Substitutions in a two-helix minibinder against a DUF985 domain-containing protein

A tryptophan in a loop, with a strand of alternating charged and aromatic residues nearby, gives this site its character. It belongs to a DUF985 domain-containing protein, and the binder is a 70-residue minibinder that lays two helices across it. Every contact and every verdict below is a structure prediction model's opinion of the interface, not something measured at the bench.

Target sequence: MHPTAAALIRSLDLAPHPEGGHYRRIHASARQVTDNGQTRPAMTAIRFLLSAGECSAWHRVDAEETWHWQLGDALELLIYDTCTEQVQRVIVDAAERGEPMHVVPAGCWQAARSLGDFTLAGCTVSPGFVWEGFALLDKASPLAARLATLLPR
Starting design: MKRRLTRAERERKRRWEIKMIILLIEQARALLKFYKNKEKRGKPMTKEDRQEIASLARAIRSHIRKLKAL

In silico complex, binder last:
Amino acid sequence: MHPTAAALIRSLDLAPHPEGGHYRRIHASARQVTDNGQTRPAMTAIRFLLSAGECSAWHRVDAEETWHWQLGDALELLIYDTCTEQVQRVIVDAAERGEPMHVVPAGCWQAARSLGDFTLAGCTVSPGFVWEGFALLDKASPLAARLATLLPR
Amino acid sequence: MKRRLTRAERERKRRWEIKMIILLIEQARALLKFYKNKEKRGKPMTKEDRQEIASLARAIRSHIRKLKAL
Repeated sequence: MHPTAAALIRSLDLAPHPEGGHYRRIHASARQVTDNGQTRPAMTAIRFLLSAGECSAWHRVDAEETWHWQLGDALELLIYDTCTEQVQRVIVDAAERGEPMHVVPAGCWQAARSLGDFTLAGCTVSPGFVWEGFALLDKASPLAARLATLLPR
Repeated sequence: MKRRLTRAERERKRRWEIKMIILLIEQARALLKFYKNKEKRGKPMTKEDRQEIASLARAIRSHIRKLKAL
């Protein structure tokens, strides 16, 4: 692990995330909203760190998630929309090099990796993140097989 | 028109759902331990940490209910 990434994990007290990488929730709105009969914060925010050799595995969130580049190397964000069956590739980076902010629509599958030693990002979710709305892609599923065929090895 | 799943396909999907829920419960419990051990790491418990602990505890209860329904 790159020394700066290791120092950030310690100093920001980041925990391992089920999708991969390390995170810590830094905000959940006091304002609540009701979505599909569930009360949840209006918005949540985390810091999220991916090191070289790690990835954010294919996952889905039931709300809009915005990636905010903060520090380090560029991040490759992949988005799969089940309705269009298309994969979108986004380079999340400083504004002069990529998109510093990108919104993943609710229900789309997404995956990410750092294109270098590490990337620190902010991730905001609206309505706020709930673990009940989070899913990892089954590697044995037909969708996982299709995503492998849509992307070069 | 959507293709209906075979019996074998429904069973595979159900087994995956069970495995996923169990994984999420295990990971949520490990995260709870991580957060509850903050004082041992010499770090103060923040409002955001308490909110995440509550969210993880709620998620565990929700996942257990979903598991019992499968």

The tryptophan is target Trp131. Around it lie target Tyr23, Arg24 and Arg25 on a strand, Asp13 and Pro18 in loops, and a mostly nonpolar stretch from Phe134 to Leu137. In the starting design, helix 1 of the binder ran along Asp13, Pro18 and the nonpolar stretch, while helix 2 covered Trp131 and faced the arginines. That design was the first reference, and each mutant was compared with the reference of its moment.

1. The mutant p.Gln51Arg/p.Glu52Asp/p.Arg58Ile, all in helix 2, was predicted to be damaging, and the reference stayed. In the reference, binder Glu52 paired with target Arg25 and hydrogen-bonded to target Tyr23, while Gln51 and Arg58 made only slight contact with target Ala28 and Glu132. The model found no trustworthy placement for the mutant, so the loss cannot be assigned to any one substitution.

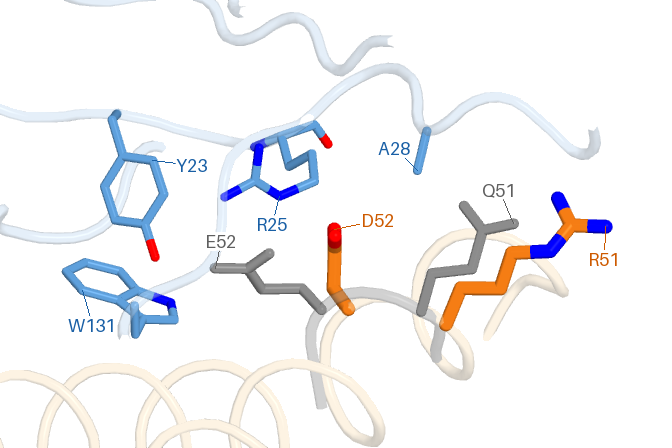
Binder substitutions p.Glu52Asp and p.Gln51Arg, laid onto the earlier design's pose, near target Tyr23, Arg25, Ala28 and Trp131 (old side chains gray, new ones orange, target blue). These views use one predicted model apiece and draw its polar contacts as dashes; some don't hold up in repeat predictions, and the text doesn't count them.

2. With p.Met20Leu/p.Ala59Arg, one substitution in each helix, computed binding went down by a large margin, and the reference was kept. Binder Met20 had lain against target Phe134, Ala135 and Leu136, and Ala59 against target Trp131. Arginine is much larger than alanine and may have been hard to fit against Trp131, but the two substitutions were not separated and no reliable pose emerged.

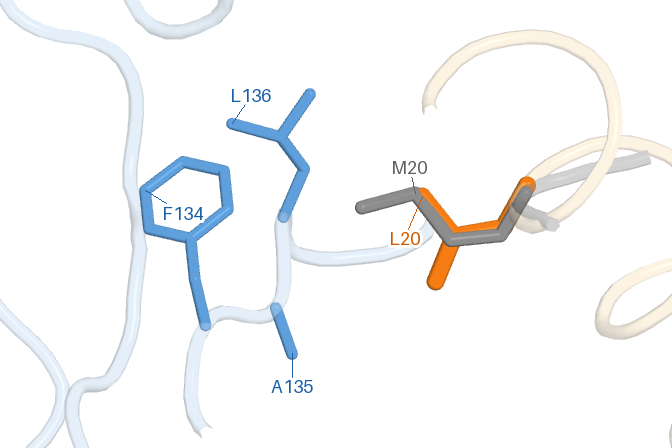
Binder substitution p.Met20Leu, laid onto the earlier design's pose, near target Phe134, Ala135 and Leu136.

3. The mutant p.Trp16Phe/p.Lys36Arg, in helix 1, was predicted to be tolerated, with no real change, and was not carried forward. Binder Trp16 had touched target Leu137 and Asp138; Phe16 kept Asp138 and reached Ser141 instead of Leu137. Residue 36 had no steady contact with the target before or after. An aromatic ring remained at position 16, which may be why so little changed.

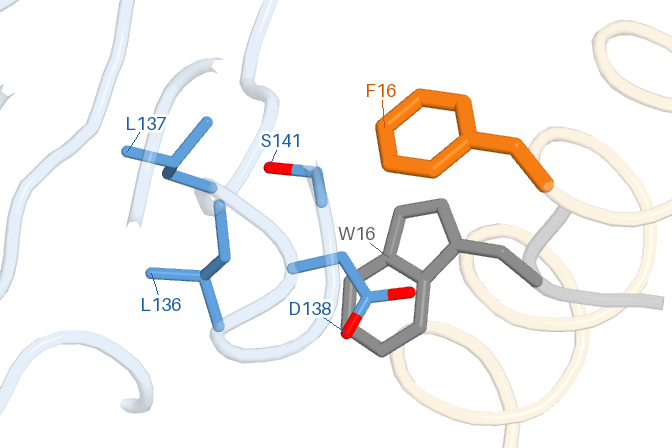
Binder substitution p.Trp16Phe near target Leu136, Leu137, Asp138 and Ser141.

4. In the loop between the helices, p.Lys43His came out level with the reference in the prediction, and the reference stayed. Lys43 had hydrogen-bonded to the backbone of target Arg10 and rested on Asp13. His43 did both and added contact with target Ser11, while contacts from binder Trp16 and Met20 to target Leu137 and Ala135 were lost. Both side chains are polar, which plausibly suits this spot.

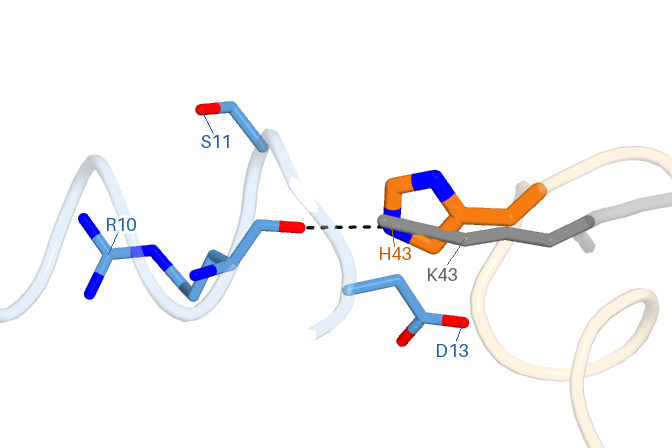
Binder substitution p.Lys43His near target Arg10, Ser11 and Asp13.

5. Adding a hydroxyl to a helix 1 ring, p.Phe34Tyr was computed to be neutral, and the reference was unchanged. Phe34 had met target Asp13 and Ala15; Tyr34 met Ala15 and Pro16. Binder Glu52 gained contacts with target Tyr23 and Trp131, but the salt bridge from binder Arg41 to target Asp13 disappeared. The ring itself was preserved, consistent with the small effect.

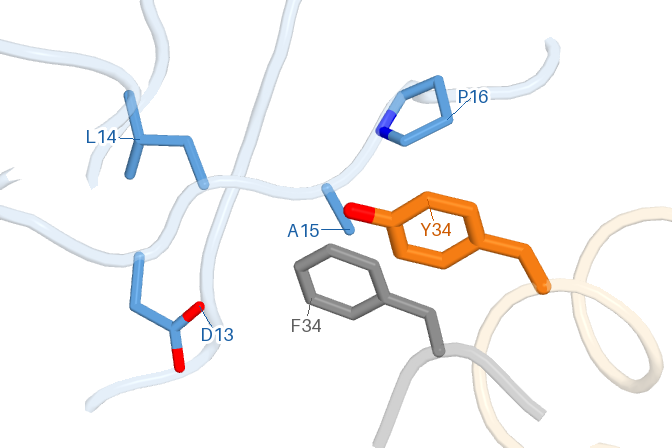
Binder substitution p.Phe34Tyr near target Asp13, Leu14, Ala15 and Pro16.

6. The single substitution p.Glu52Gln, in helix 2, was predicted to be highly damaging, so the reference stayed. Glutamine is close to glutamate in size but carries no charge, and so cannot form the salt bridge that binder Glu52 made with target Arg25. Loss of that charge is the likeliest reason, although the model offered no dependable pose to confirm it.

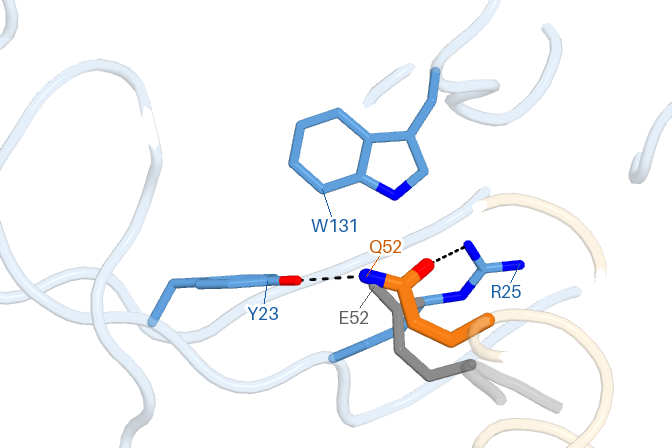
Binder substitution p.Glu52Gln near target Tyr23, Arg25 and Trp131.

7. On helix 1, p.Gln27Ile was computed to be favorable by a plain margin and became the new reference. Both Gln27 and Ile27 lay against target Pro18. Around them, binder Leu24 and His63 gained contact with target Trp131, while Met20 lost Leu136. A nonpolar side chain probably suits the proline better than a polar amide does.

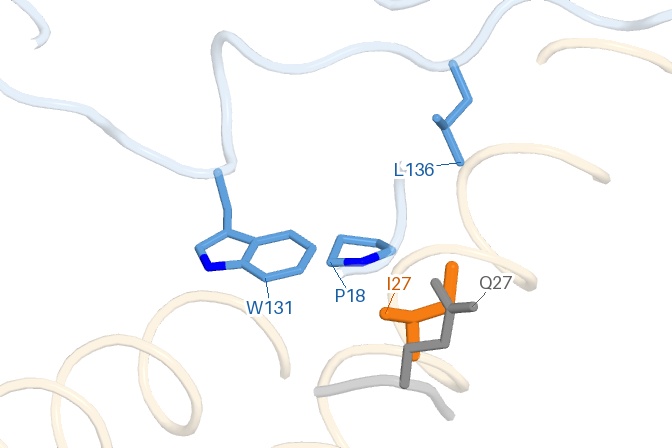
Binder substitution p.Gln27Ile near target Pro18, Trp131 and Leu136.

8. The mutant p.Lys47Arg/p.Ser62Met, in helix 2, came out behind the new reference in the prediction and was dropped. Binder Ser62 had hydrogen-bonded to target Glu132 as well as touching it; Met62 kept only the touch. Arg47 made slight contact with target Ala28, and binder His63 lost Trp131. Giving up a polar partner for charged Glu132 may have contributed, but this mutant alone cannot show it.

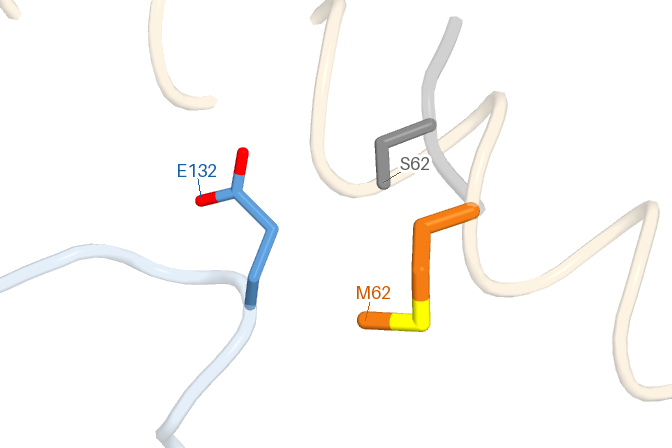
Binder substitution p.Ser62Met near target Glu132.

9. Taken alone, p.Lys47Arg was predicted to be tolerated, and the reference did not move. Neither Lys47 nor Arg47 held a steady contact with the target, and both carry a positive charge. The deficit of the previous mutant therefore probably came from Met62, or from Met62 together with Arg47.

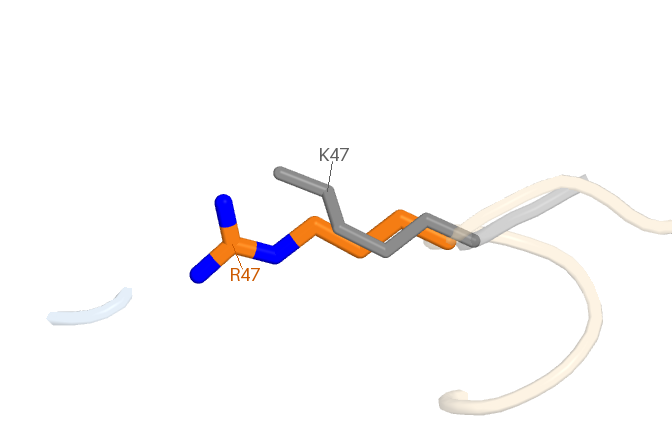
Binder substitution p.Lys47Arg, with no target residue close enough to be drawn.

10. With p.Trp16Tyr/p.Lys19Arg/p.Gln51Ile, computed binding neither rose nor fell appreciably, and the reference stayed. Binder Tyr16 still met target Asp138 and added a hydrogen bond to the backbone of Leu136. Arg19 formed a salt bridge with Asp138, and Ile51 lightly touched Ala28. Binder Met20 exchanged Ala135 for Leu136. The contacts do not say why these additions brought no gain.

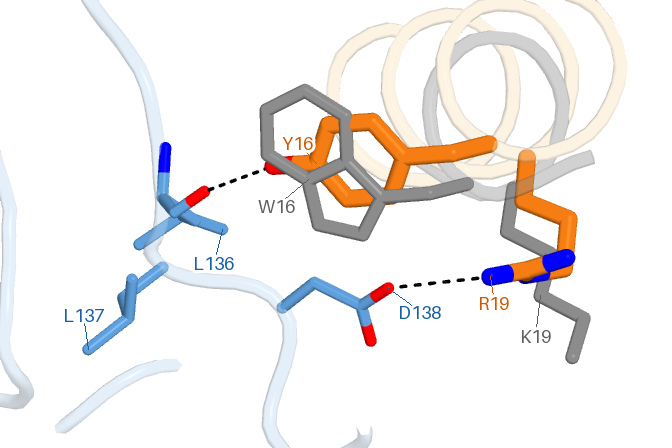
Binder substitutions p.Trp16Tyr and p.Lys19Arg near target Leu136, Leu137 and Asp138.

11. The helix 1 mutant p.Trp16Tyr/p.Ala30Asn/p.Glu39Gln was predicted to be highly advantageous and became the reference. Tyr16 again bonded to the backbone of target Leu136 and also rested on Leu136 and Asp138. Asn30 lightly touched target Pro16 and Pro18; Gln39 had no steady contact. Binder Met20 gained Phe134, yet Lys38 lost its salt bridge with Asp13. Tyr16 had brought no gain in the previous mutant, so it cannot be credited alone, and the contacts do not account for the size of the effect.

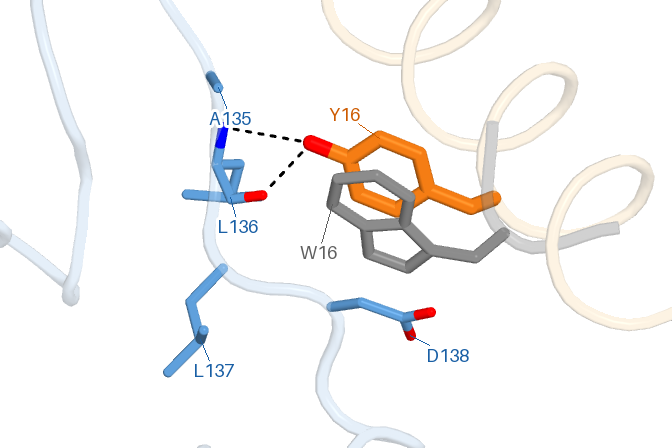
Binder substitution p.Trp16Tyr near target Ala135, Leu136, Leu137 and Asp138.

12. Four substitutions, p.Tyr16His/p.Met20Glu/p.Phe34Leu/p.Ser55Ala, were together computed to be strongly unfavorable, and the reference was retained. They replaced Tyr16 and Met20 at the nonpolar stretch, Phe34 beside target Asp13, Leu14 and Ala15, and Ser55, which hydrogen-bonded to Glu132 and the backbone of Trp131. Glu20 would set a charge against nonpolar Phe134 and Leu136, a plausible problem, but no placement could be relied on and the four effects remain entangled.

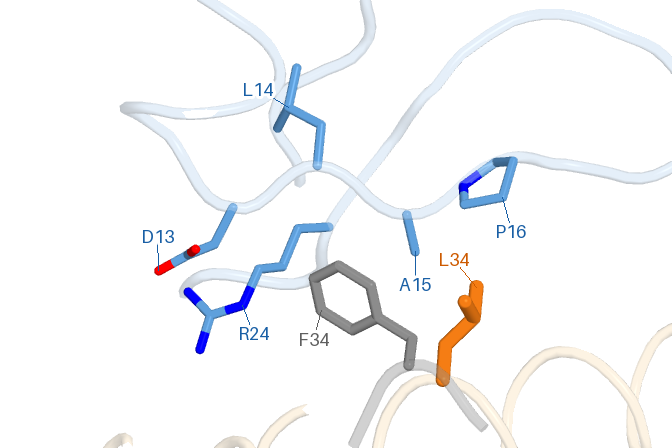
Binder substitution p.Phe34Leu, laid onto the earlier design's pose, near target Asp13, Leu14, Ala15, Pro16 and Arg24.

13. The mutant p.Tyr16Phe/p.Phe34Ile/p.Lys38Ala, all in helix 1, was predicted to be neutral and was not adopted. Phe16 lost the hydrogen bond to Leu136 but kept its contacts with target Leu136 and Asp138. Ile34 touched the same three target residues as Phe34. Ala38 replaced a lysine that had sat near like-charged target Arg24. The nonpolar contacts at positions 16 and 34 survived, which may explain the even result.

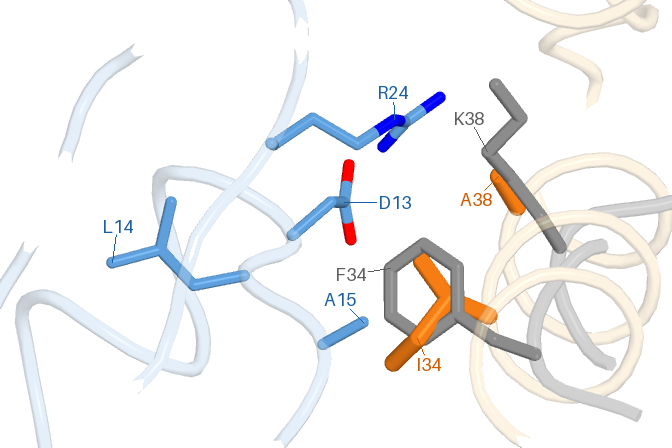
Binder substitutions p.Phe34Ile and p.Lys38Ala near target Asp13, Leu14, Ala15 and Arg24.

14. For p.Leu23Val/p.Gln51Ile, one substitution in each helix, computed binding went up plainly, and the mutant became the reference. Leu23 had touched target Glu19; Val23 touched Leu136, a better match for a nonpolar side chain. Ile51, like Gln51, only grazed Ala28. Binder Glu52 gained contact with Trp131, while Arg41 lost its salt bridge with Asp13. Which substitution mattered more was not resolved.

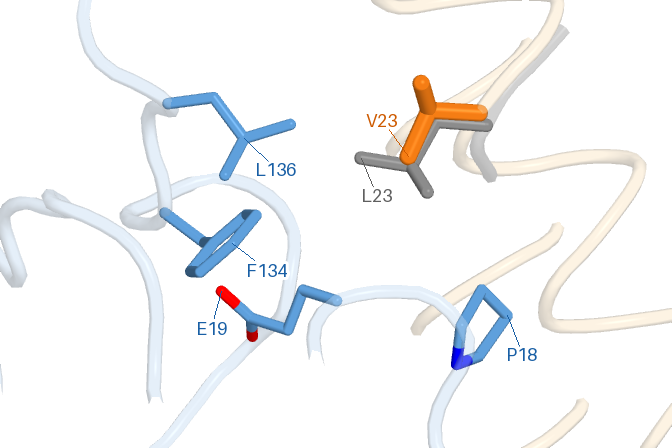
Binder substitution p.Leu23Val near target Pro18, Glu19, Phe134 and Leu136.

15. The mutant p.Ile27Val/p.Asn30Ile/p.Glu52Val/p.Leu56Met was predicted to be severely damaging, leaving the reference in place. Val52 still touched target Arg25 but lost the salt bridge to it and the hydrogen bonds to Tyr23 and Trp131. Val27 kept Pro18 but lost His17 and Trp131; Ile30 gained Pro16, and Met56 stayed on Trp131. Removing the acid at position 52 probably weighed heavily, though the other substitutions may have added to the loss.

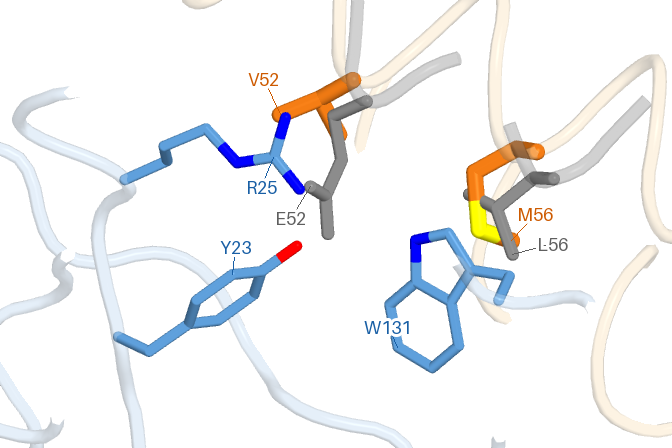
Binder substitutions p.Glu52Val and p.Leu56Met near target Tyr23, Arg25 and Trp131.

16. Built from three basic substitutions, p.Lys19Arg/p.Lys47Arg/p.Ala57Lys came out far behind in the prediction, and the reference stayed. Arg19 formed a salt bridge with target Asp138, and Arg47 hydrogen-bonded to the backbone of Ala28; Lys57 had no steady contact. The binder moved on the target, however, and Tyr16 lost Leu136 while Met20 lost Phe134. Those losses may have outweighed the new polar contacts; what moved the binder is unclear.

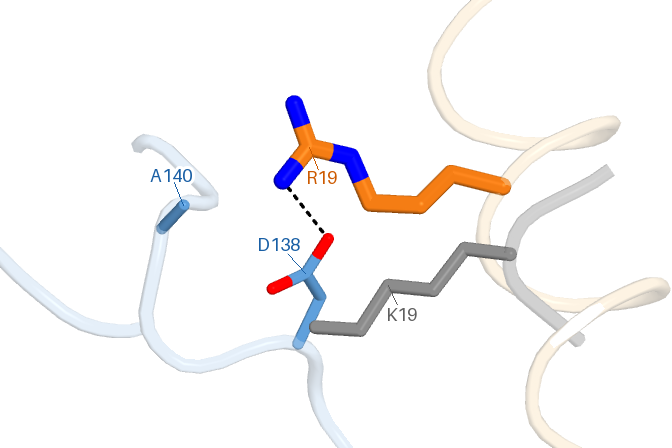
Binder substitution p.Lys19Arg near target Asp138 and Ala140, with the old binder laid onto the new pose.

17. The mutant p.Met20Leu/p.Leu31Ala/p.Ala59Pro was computed to be strongly unfavorable, and the reference was kept. Met20 had contacted target Phe134 and Leu136, Leu31 had contacted Tyr23, and Ala59 had contacted Trp131 and Glu132. Proline tends to disrupt a helix, so Pro59 is a reasonable suspect, but no convincing pose was obtained and the three substitutions were not tested apart.

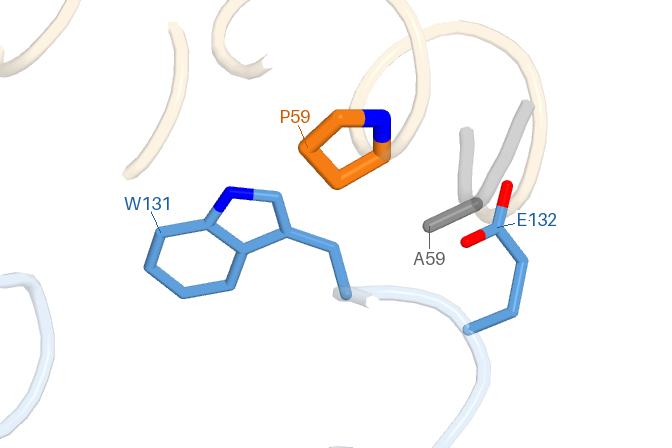
Binder substitution p.Ala59Pro near target Trp131 and Glu132.

18. The mutant p.Lys38Gly/p.Glu52Asp/p.Ile53Leu/p.Ser62Met was predicted to be advantageous by a plain margin and became the reference. Asp52 kept the salt bridge with target Arg25 and the hydrogen bonds to Tyr23 and Trp131. Gly38 gave up a salt bridge with Asp13, but binder Arg41 formed one there. Met62 now touched Glu132, where Ser62 had held no steady contact, and residue 53 touched nothing before or after. Retaining an acid at position 52 fits the result, but the gain belongs to the group.

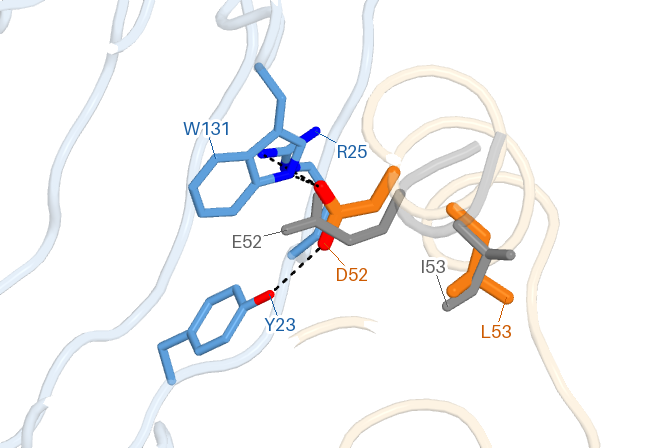
Binder substitutions p.Glu52Asp and p.Ile53Leu near target Tyr23, Arg25 and Trp131.

This last mutant was the overall best, computed to be far more favorable than the starting design.

Final design: MKRRLTRAERERKRRYEIKMIIVLIEIARNLLKFYKNGQKRGKPMTKEDRIDLASLARAIRMHIRKLKAL

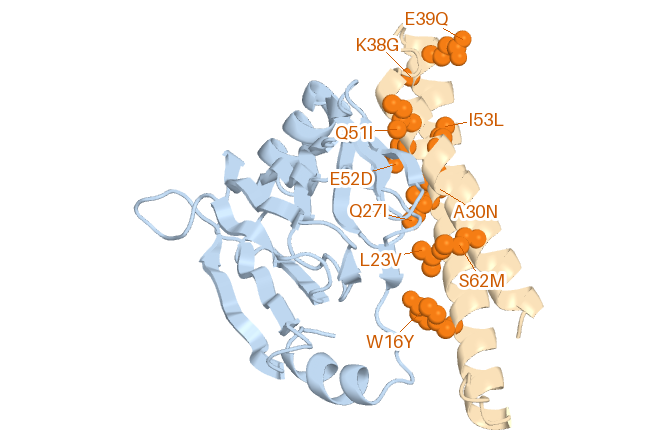
The whole final complex, with the target in pale blue, the binder in pale orange and the side chains that differ from the start as orange spheres.

What this target wants from a binder, as far as the predictions favor anything, is an acid facing its arginines and nonpolar side chains along its proline, tryptophan and nonpolar stretch. The firmest lesson is at binder position 52: glutamate served well, its neutral twin alone was heavily penalized, and aspartate appeared in both a losing and a winning group. An acid is favored there, with no clear choice between the two.

Position 27 favors a nonpolar side chain against target Pro18, and isoleucine earned that on its own. Position 16 accepted tryptophan, phenylalanine and tyrosine, so an aromatic is the safe choice; histidine appeared only in a losing group. Position 34 tolerated tyrosine alone and isoleucine in company, which points to a sizeable, largely nonpolar side chain. Methionine at 20 and alanine at 59 were replaced only in mutants that lost badly, which argues for caution but proves nothing about either one.

The lysine at 38 looks dispensable, since alanine and glycine both appeared there without a predicted loss. Methionine at 62 depended on its surroundings, joining one losing group and one winning one. The predictions advise against removing the acid at 52, and suggest caution about a charge facing Phe134 and Leu136, a proline within helix 2, and new salt bridges bought at the cost of the nonpolar contacts.